Interviewer: How does a small helical protein grip a surface where charged side chains lie among aromatic rings? Covering the rings can pay, but taking water away from charges has a cost. Our target is a DUF4920 domain-containing protein from Bacteroidota.

The target sequence is: MRQFNILIVTFMVFSAGMAQNKPLVNAKASQIDGGNSYFGTHFTDADVLTSDKMLGNYEKMSTKDTLASKFSGLVMEVCKVKGCWMKLQLGEGKETMVKFKDYGFFVPKELVGKEVIVNGLAFVEEMNIKDQRHYARDAGKTEEEIAGIIHVEKKYAFEADGVLIKE

The starting minibinder, of 76 residues, is: DEEILEYFYYLLAEARHMKYRYKRNKKEGNEAFVRRYRRRRRPMYRALRRLYDYLEKHGISVEPLDLERFKKLLKD

Computed backbone of the complex, before any changes:
Amino acid sequence: MRQFNILIVTFMVFSAGMAQNKPLVNAKASQIDGGNSYFGTHFTDADVLTSDKMLGNYEKMSTKDTLASKFSGLVMEVCKVKGCWMKLQLGEGKETMVKFKDYGFFVPKELVGKEVIVNGLAFVEEMNIKDQRHYARDAGKTEEEIAGIIHVEKKYAFEADGVLIKE
Amino acid sequence: DEEILEYFYYLLAEARHMKYRYKRNKKEGNEAFVRRYRRRRRPMYRALRRLYDYLEKHGISVEPLDLERFKKLLKD
């Protein structure tokens, strides 16, 4: 009779839930290969678009498009809280906001000024003035700061399933 | 623990903003956005719930307004 085993399995599942570890909040490479550090899912360091080529692809996209891409870019900014997003330079003073799939990994905060390769999905967003002001008010911005929001923003975005830092 | 609370606030704001945008994009027929939201929602809410469970277990207070926002978000 497996009733005894069912109780053991139930207890083990319950105990596992009670013994939860601290949430992952630090960057940890998923793989290191030849001095290269991979974060998230591994991908090949081949057929990598330049940032200028990637900008050309973004410029052809509408808000309804999604494009699988692998490209290199200079890291301009990393989330100060946890490395939960980064901004990569594209050509002509443009940038893309990179966020990580499933909130499943972070990048080191010390990436600013380094070149990285990202693999994932590119897309374009537009935020009208009303939406931008809504977010600013929700974030506690002053009425003066909110009043300064007077332009629609077109934003390039990227959901990375992997990041490669070359050493 | 301050880092966990800061990340909780960040992720809560992101989740609330994504839900707001989802409603608009669904009405406008932006299928690409809707698909991205549906794929991202479950992992995002799971991460947010785990952060809250940690904060609660360790007696770390969330600001009352944000706690209200979090509970409202989870109710659909």

Designer: Every structure and binding outcome here is computed, not measured. Each mutant is compared with the parent, the best design so far.

Interviewer: Where does R16K stand relative to the parent?

Designer: Level in predicted binding, so it is not kept. Arg16, on binder helix 1, forms a salt bridge with target Asp138, which lysine only grazes. A new bridge from binder Glu6 to target Lys82 may compensate.

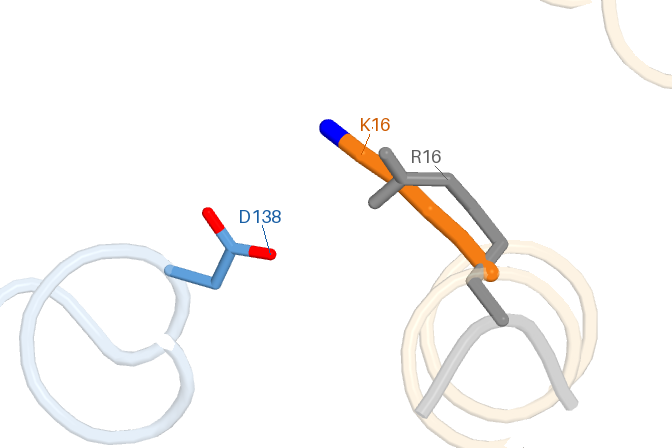
R16K is shown with the old side chain gray, the new one orange and target Asp138 blue. Only one of the repeated predictions is pictured each time, with dashes for its possible hydrogen bonds; some don't hold up in repeat predictions, and the text doesn't count them.

Interviewer: Is the effect of A32Y on affinity positive, negative or null?

Designer: Strongly negative, as modelled. Ala32, on binder helix 2, rests against target Lys64. The mutant has no reliable pose, so it is only an inference that the ring lacks room.

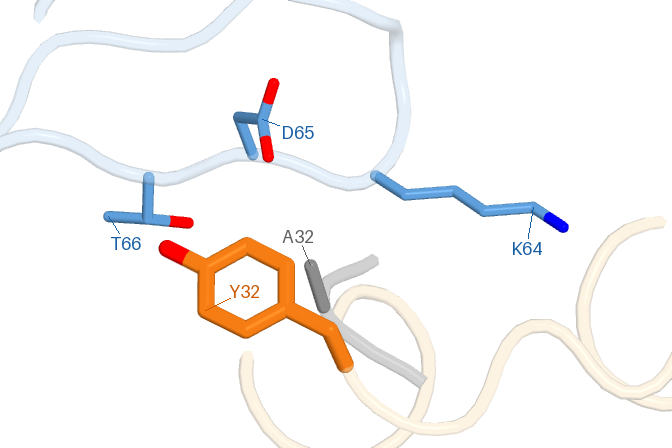
A32Y is laid onto the parent's pose beside target Lys64, Asp65 and Thr66.

Interviewer: Is I4W/E14M a weaker or stronger partner?

Designer: Far weaker, the prediction says. On binder helix 1, Ile4 lies against target Lys22, Pro23 and Val25, while binder Glu14 pairs with target Lys99. The mutant cannot be placed with confidence. Added bulk, lost charge or both could be responsible.

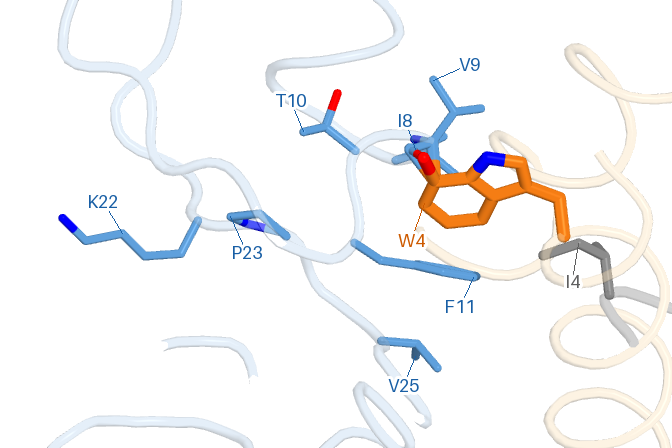
I4W is shown with target residues including Lys22, Pro23 and Val25.

Interviewer: Does A47E help or hurt?

Designer: It helps predicted binding, and this mutant becomes the parent. Ala47, on binder helix 2, has no steady partner, whereas the longer glutamate reaches Tyr103 in a target loop. Binder Glu3 also gains a salt bridge to target Lys109, and binder His17 a backbone hydrogen bond with target Tyr135.

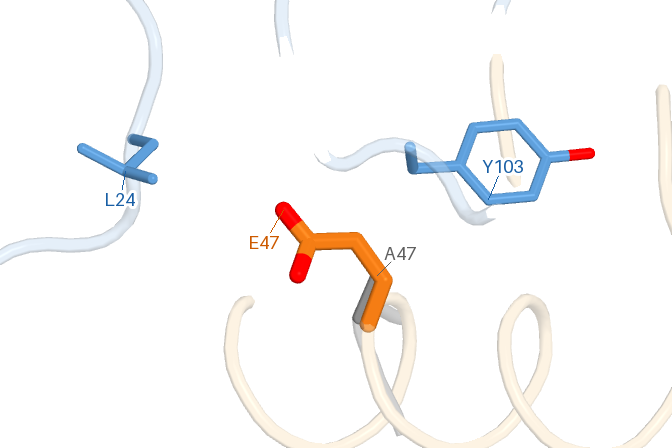
A47E is shown with target Leu24 and Tyr103.

Interviewer: Where does E47L stand against that parent?

Designer: Level, as computed, so glutamate stays. Both side chains lean on target Tyr103, suggesting that reaching the ring matters more than charge. Elsewhere, binder Leu51 picks up target Leu24, while binder Ile4 loses target Val25.

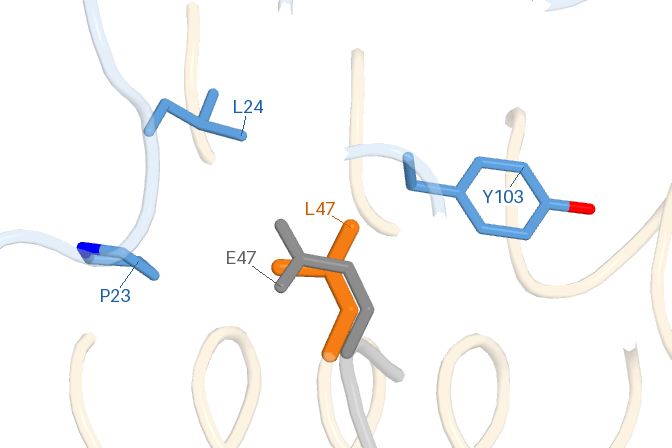
E47L is shown with target Pro23, Leu24 and Tyr103.

Interviewer: What is the effect of M44R on affinity?

Designer: Positive in the prediction, and it is carried forward. Met44, on binder helix 2, already lies against target Tyr103. Arginine keeps that contact and adds a hydrogen bond to it, a plausible source of the gain. Binder Phe33 and Arg36 also engage target Glu125, although the recent gains at binder Glu3 and His17 disappear, as does the bridge from binder Arg69 to target Asp138.

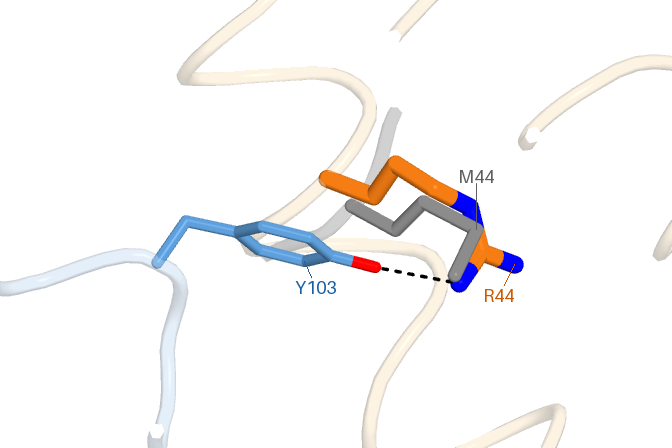
M44R is shown with target Tyr103.

Interviewer: Does R40F make a weaker or stronger partner?

Designer: Weaker, as modelled. Arg40, on binder helix 2, touches and hydrogen-bonds to target Tyr103 and forms a salt bridge with target Glu159. Phenylalanine merely sits against that glutamate, offering neither a positive charge nor a hydrogen-bond donor.

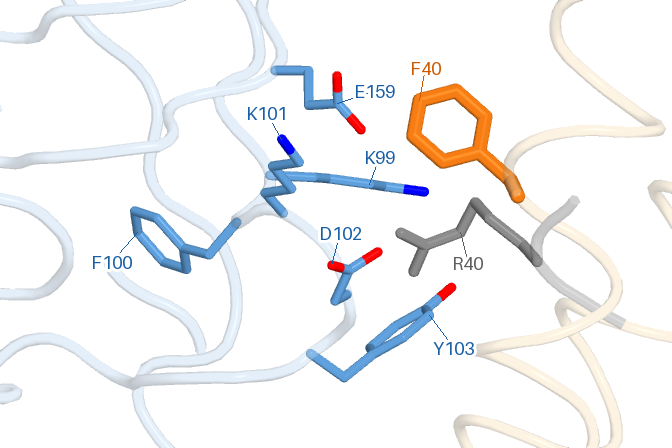
R40F is shown with target Lys99 through Tyr103 and Glu159.

Interviewer: Does R21M/E47L help or hurt?

Designer: It is predicted to help, and both substitutions enter the parent. On binder helix 1, Arg21 gives up a salt bridge with target Glu125, and methionine settles against target Met127 and Asp131. Binder Leu47 keeps the contact with target Tyr103. Binder His17 also reaches target Met127, and binder Tyr20 hydrogen-bonds to target Asp131. Since E47L alone is neutral, Met21 is the likelier contributor, though that comparison involves an earlier parent.

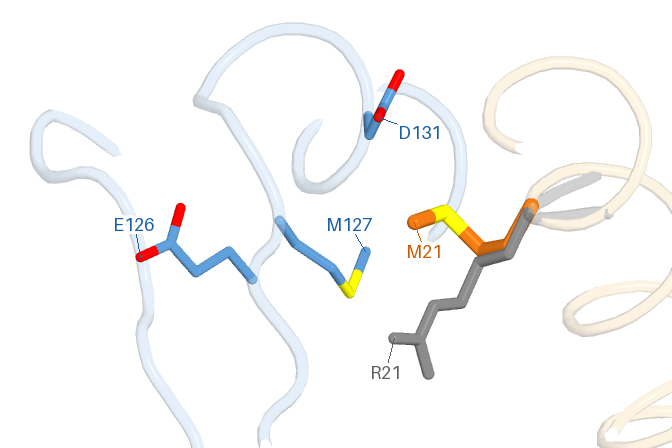
R21M is shown with target Glu126, Met127 and Asp131, the old binder laid onto the new pose.

Interviewer: Where does R44M stand relative to this parent?

Designer: Behind in predicted binding, so arginine stays. Methionine still touches target Tyr103 but loses the hydrogen bond, and binder Glu14 loses its hold on the same tyrosine. The reversal supports the idea that polar contacts to this ring add something beyond packing.

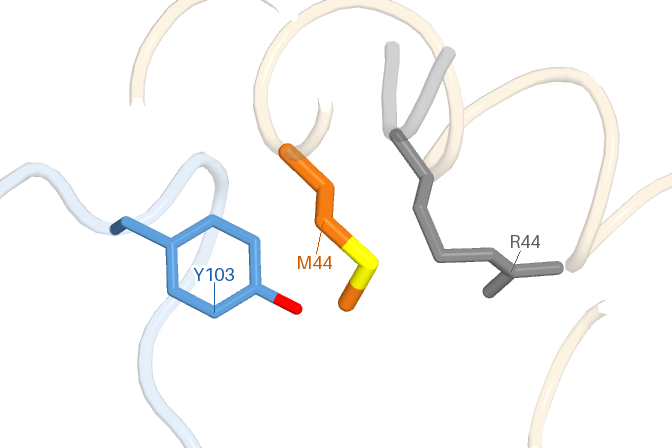
R44M is shown with target Tyr103.

Interviewer: Is the effect of E6Q positive, negative or null?

Designer: Null, as computed, and the parent is unchanged. On binder helix 1, glutamate and glutamine both rest on target Val81. They are similar in size, and this contact seems indifferent to charge.

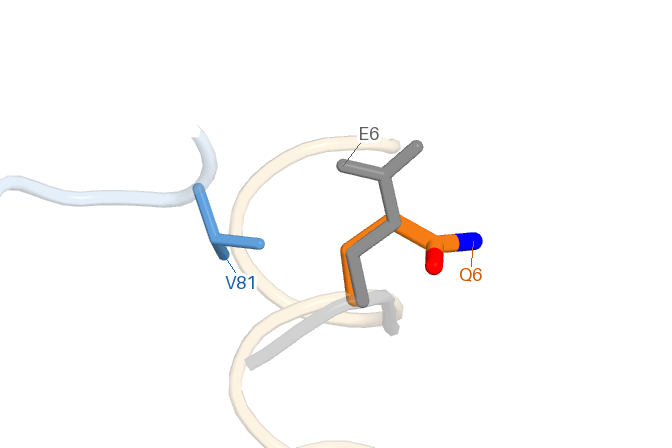
E6Q is shown with target Val81.

Interviewer: On the present parent, is R40F weaker or stronger?

Designer: Far weaker, by prediction. Here binder Arg40 hydrogen-bonds to the backbone of target Phe100 as well as engaging target Tyr103 and Glu159. Phenylalanine touches the latter two but makes none of the polar bonds. Having a richer network to lose may explain the larger penalty.

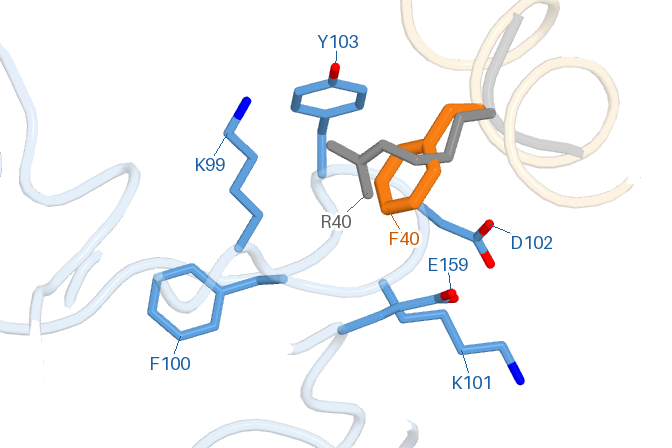
R40F is shown with target residues including Phe100, Tyr103 and Glu159.

Interviewer: Does L47V/L51F help or hurt?

Designer: It hurts modelled binding. On binder helix 2, Val47 still meets target Tyr103, and binder Phe51 touches target Val25 in addition to Leu24. However, binder Tyr7 loses target Lys82, and binder Arg40 loses its bond to the target backbone. The new shapes may shift the helices, but neither substitution can be blamed alone.

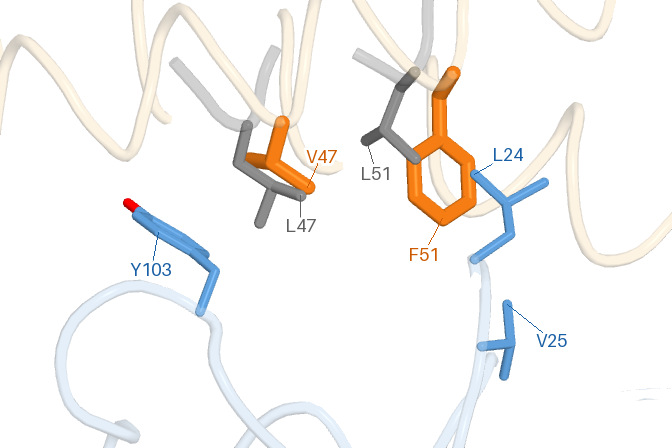
L47V/L51F is shown with target Leu24, Val25 and Tyr103.

Interviewer: Where does F33M stand?

Designer: Far behind the parent in the prediction, with no dependable pose. Phe33, on binder helix 2, only brushes target Glu125, so its target contacts do not explain the drop. The ring might support the binder's own fold.

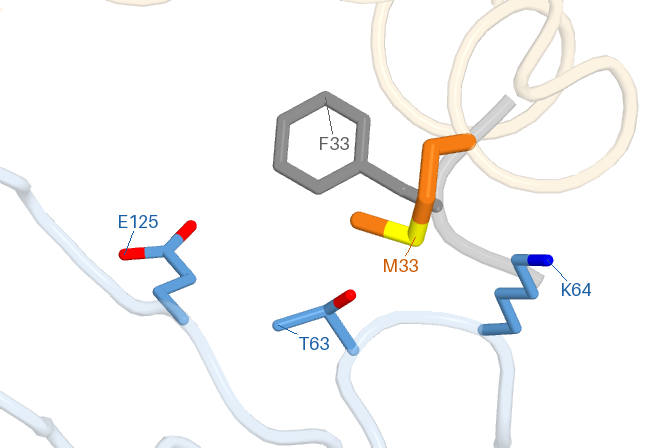
F33M is shown with target Thr63, Lys64 and Glu125.

Interviewer: What effect does E6D/R36H have on affinity?

Designer: A large negative one, as computed. In the parent, binder Glu6 meets target Val81, and Arg36, on binder helix 2, lies against target Phe123. Both replacements are shorter and may fail to reach, but the mutant's placement is uncertain and their effects cannot be separated.

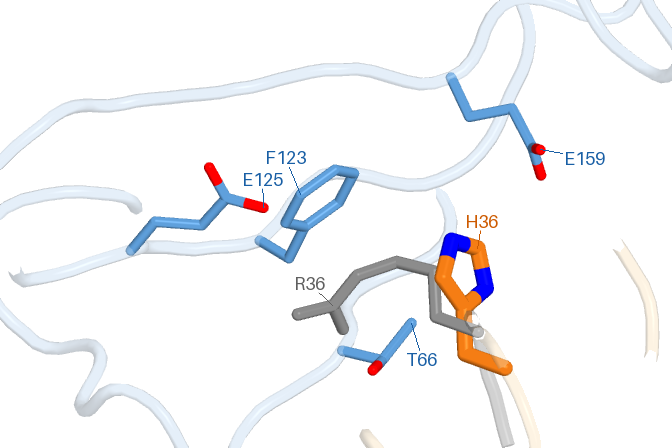
R36H is laid onto the parent's pose beside target Thr66, Phe123, Glu125 and Glu159.

Interviewer: Is M21L a weaker or stronger partner?

Designer: Weaker, it appears from the prediction. Binder Met21 touches target Met127 and Asp131, while leucine keeps only the aspartate. Being hydrophobic is apparently not enough: methionine's longer, unbranched chain probably supplies the reach.

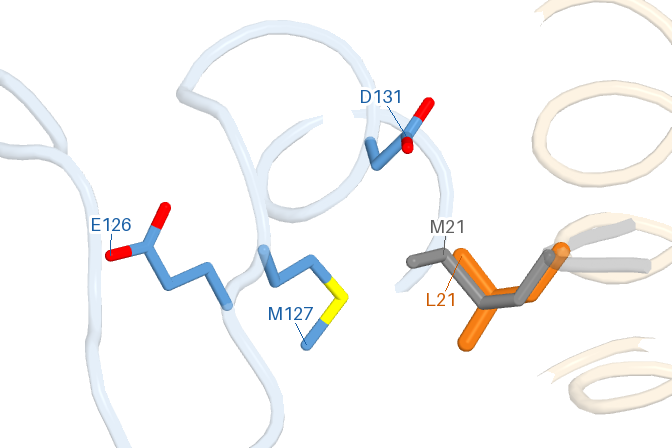
M21L is shown with target Glu126, Met127 and Asp131.

Interviewer: Does H17Y help or hurt?

Designer: It is expected to hurt. His17, on binder helix 1, nestles against target Met127 and Tyr135, whereas tyrosine hardly meets either. The larger ring may be unable to sit the same way.

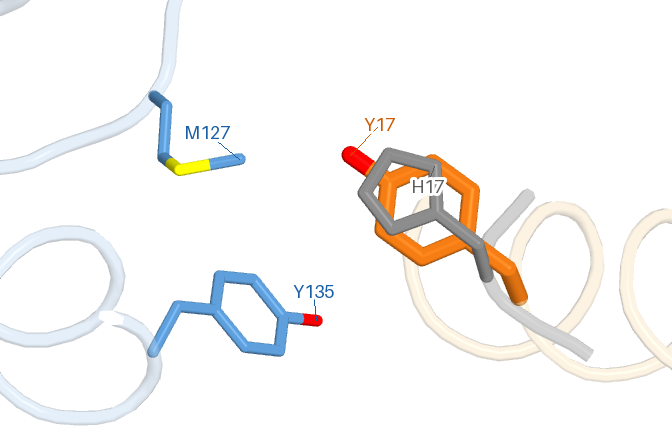
H17Y is shown with target Met127 and Tyr135.

Interviewer: Where does K57T stand relative to the parent?

Designer: Level in predicted binding, so it is not adopted. Neither lysine nor threonine at this position on binder helix 2 holds a steady target contact. Binder Tyr54 gains a contact with target Leu24, to no evident benefit.

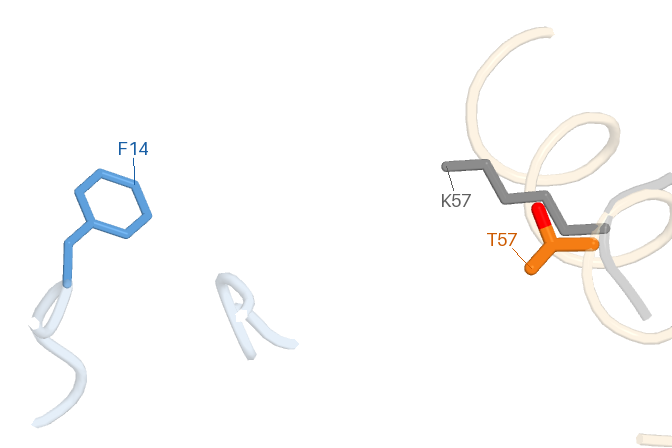
K57T is shown with target Phe14.

Interviewer: Which design is best overall?

Designer: The one carrying R21M/M44R/A47L relative to the start. Its predicted binding is far better than the starting design's, and its interface is modelled with confidence.

Its sequence is: DEEILEYFYYLLAEARHMKYMYKRNKKEGNEAFVRRYRRRRRPRYRLLRRLYDYLEKHGISVEPLDLERFKKLLKD

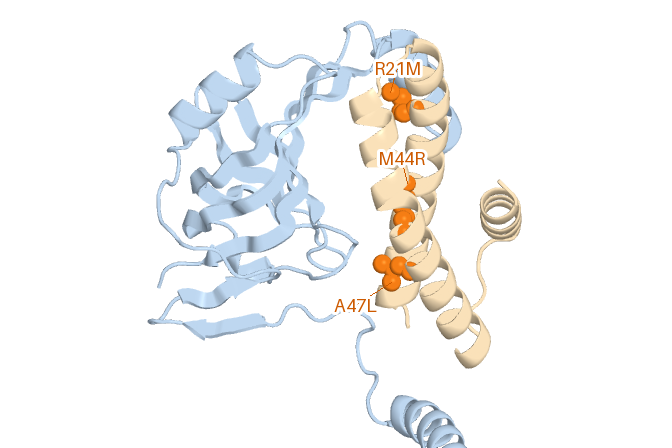
The final complex is shown with the target pale blue, the binder pale orange and the side chains that differ from the start as orange spheres.

Interviewer: What does this target want from a binder?

Designer: The predictions favor surrounding target Tyr103 with both packing and hydrogen bonds. Binder Arg40 and Arg44 provide both, with Arg40 also tying into target Glu159 and the Phe100 backbone. Binder position 47 suits a side chain that reaches the ring, with leucine and glutamate about equal. Binder Leu11 and Glu14 complete this cluster, the latter also pairing with target Lys99.

Around target Met127, the predictions favor a flexible methionine at binder position 21 and a compact histidine at 17. Binder Tyr7 and Tyr10 cover the target loop around Cys84, though no substitution probes them. There appears to be some freedom for lysine at binder position 16, glutamine at 6 and threonine at 57.

Within the binder, they disfavor trading Arg40 for phenylalanine or Arg44 for methionine, enlarging Ala32 or His17 to tyrosine, and introducing leucine at 21 or methionine at 33. I4W/E14M, L47V/L51F and E6D/R36H are disfavored as pairs. Overall, the predictions favor hydrophobic side chains where their length and shape fit, and arginine where it can both pack and hydrogen-bond to target Tyr103.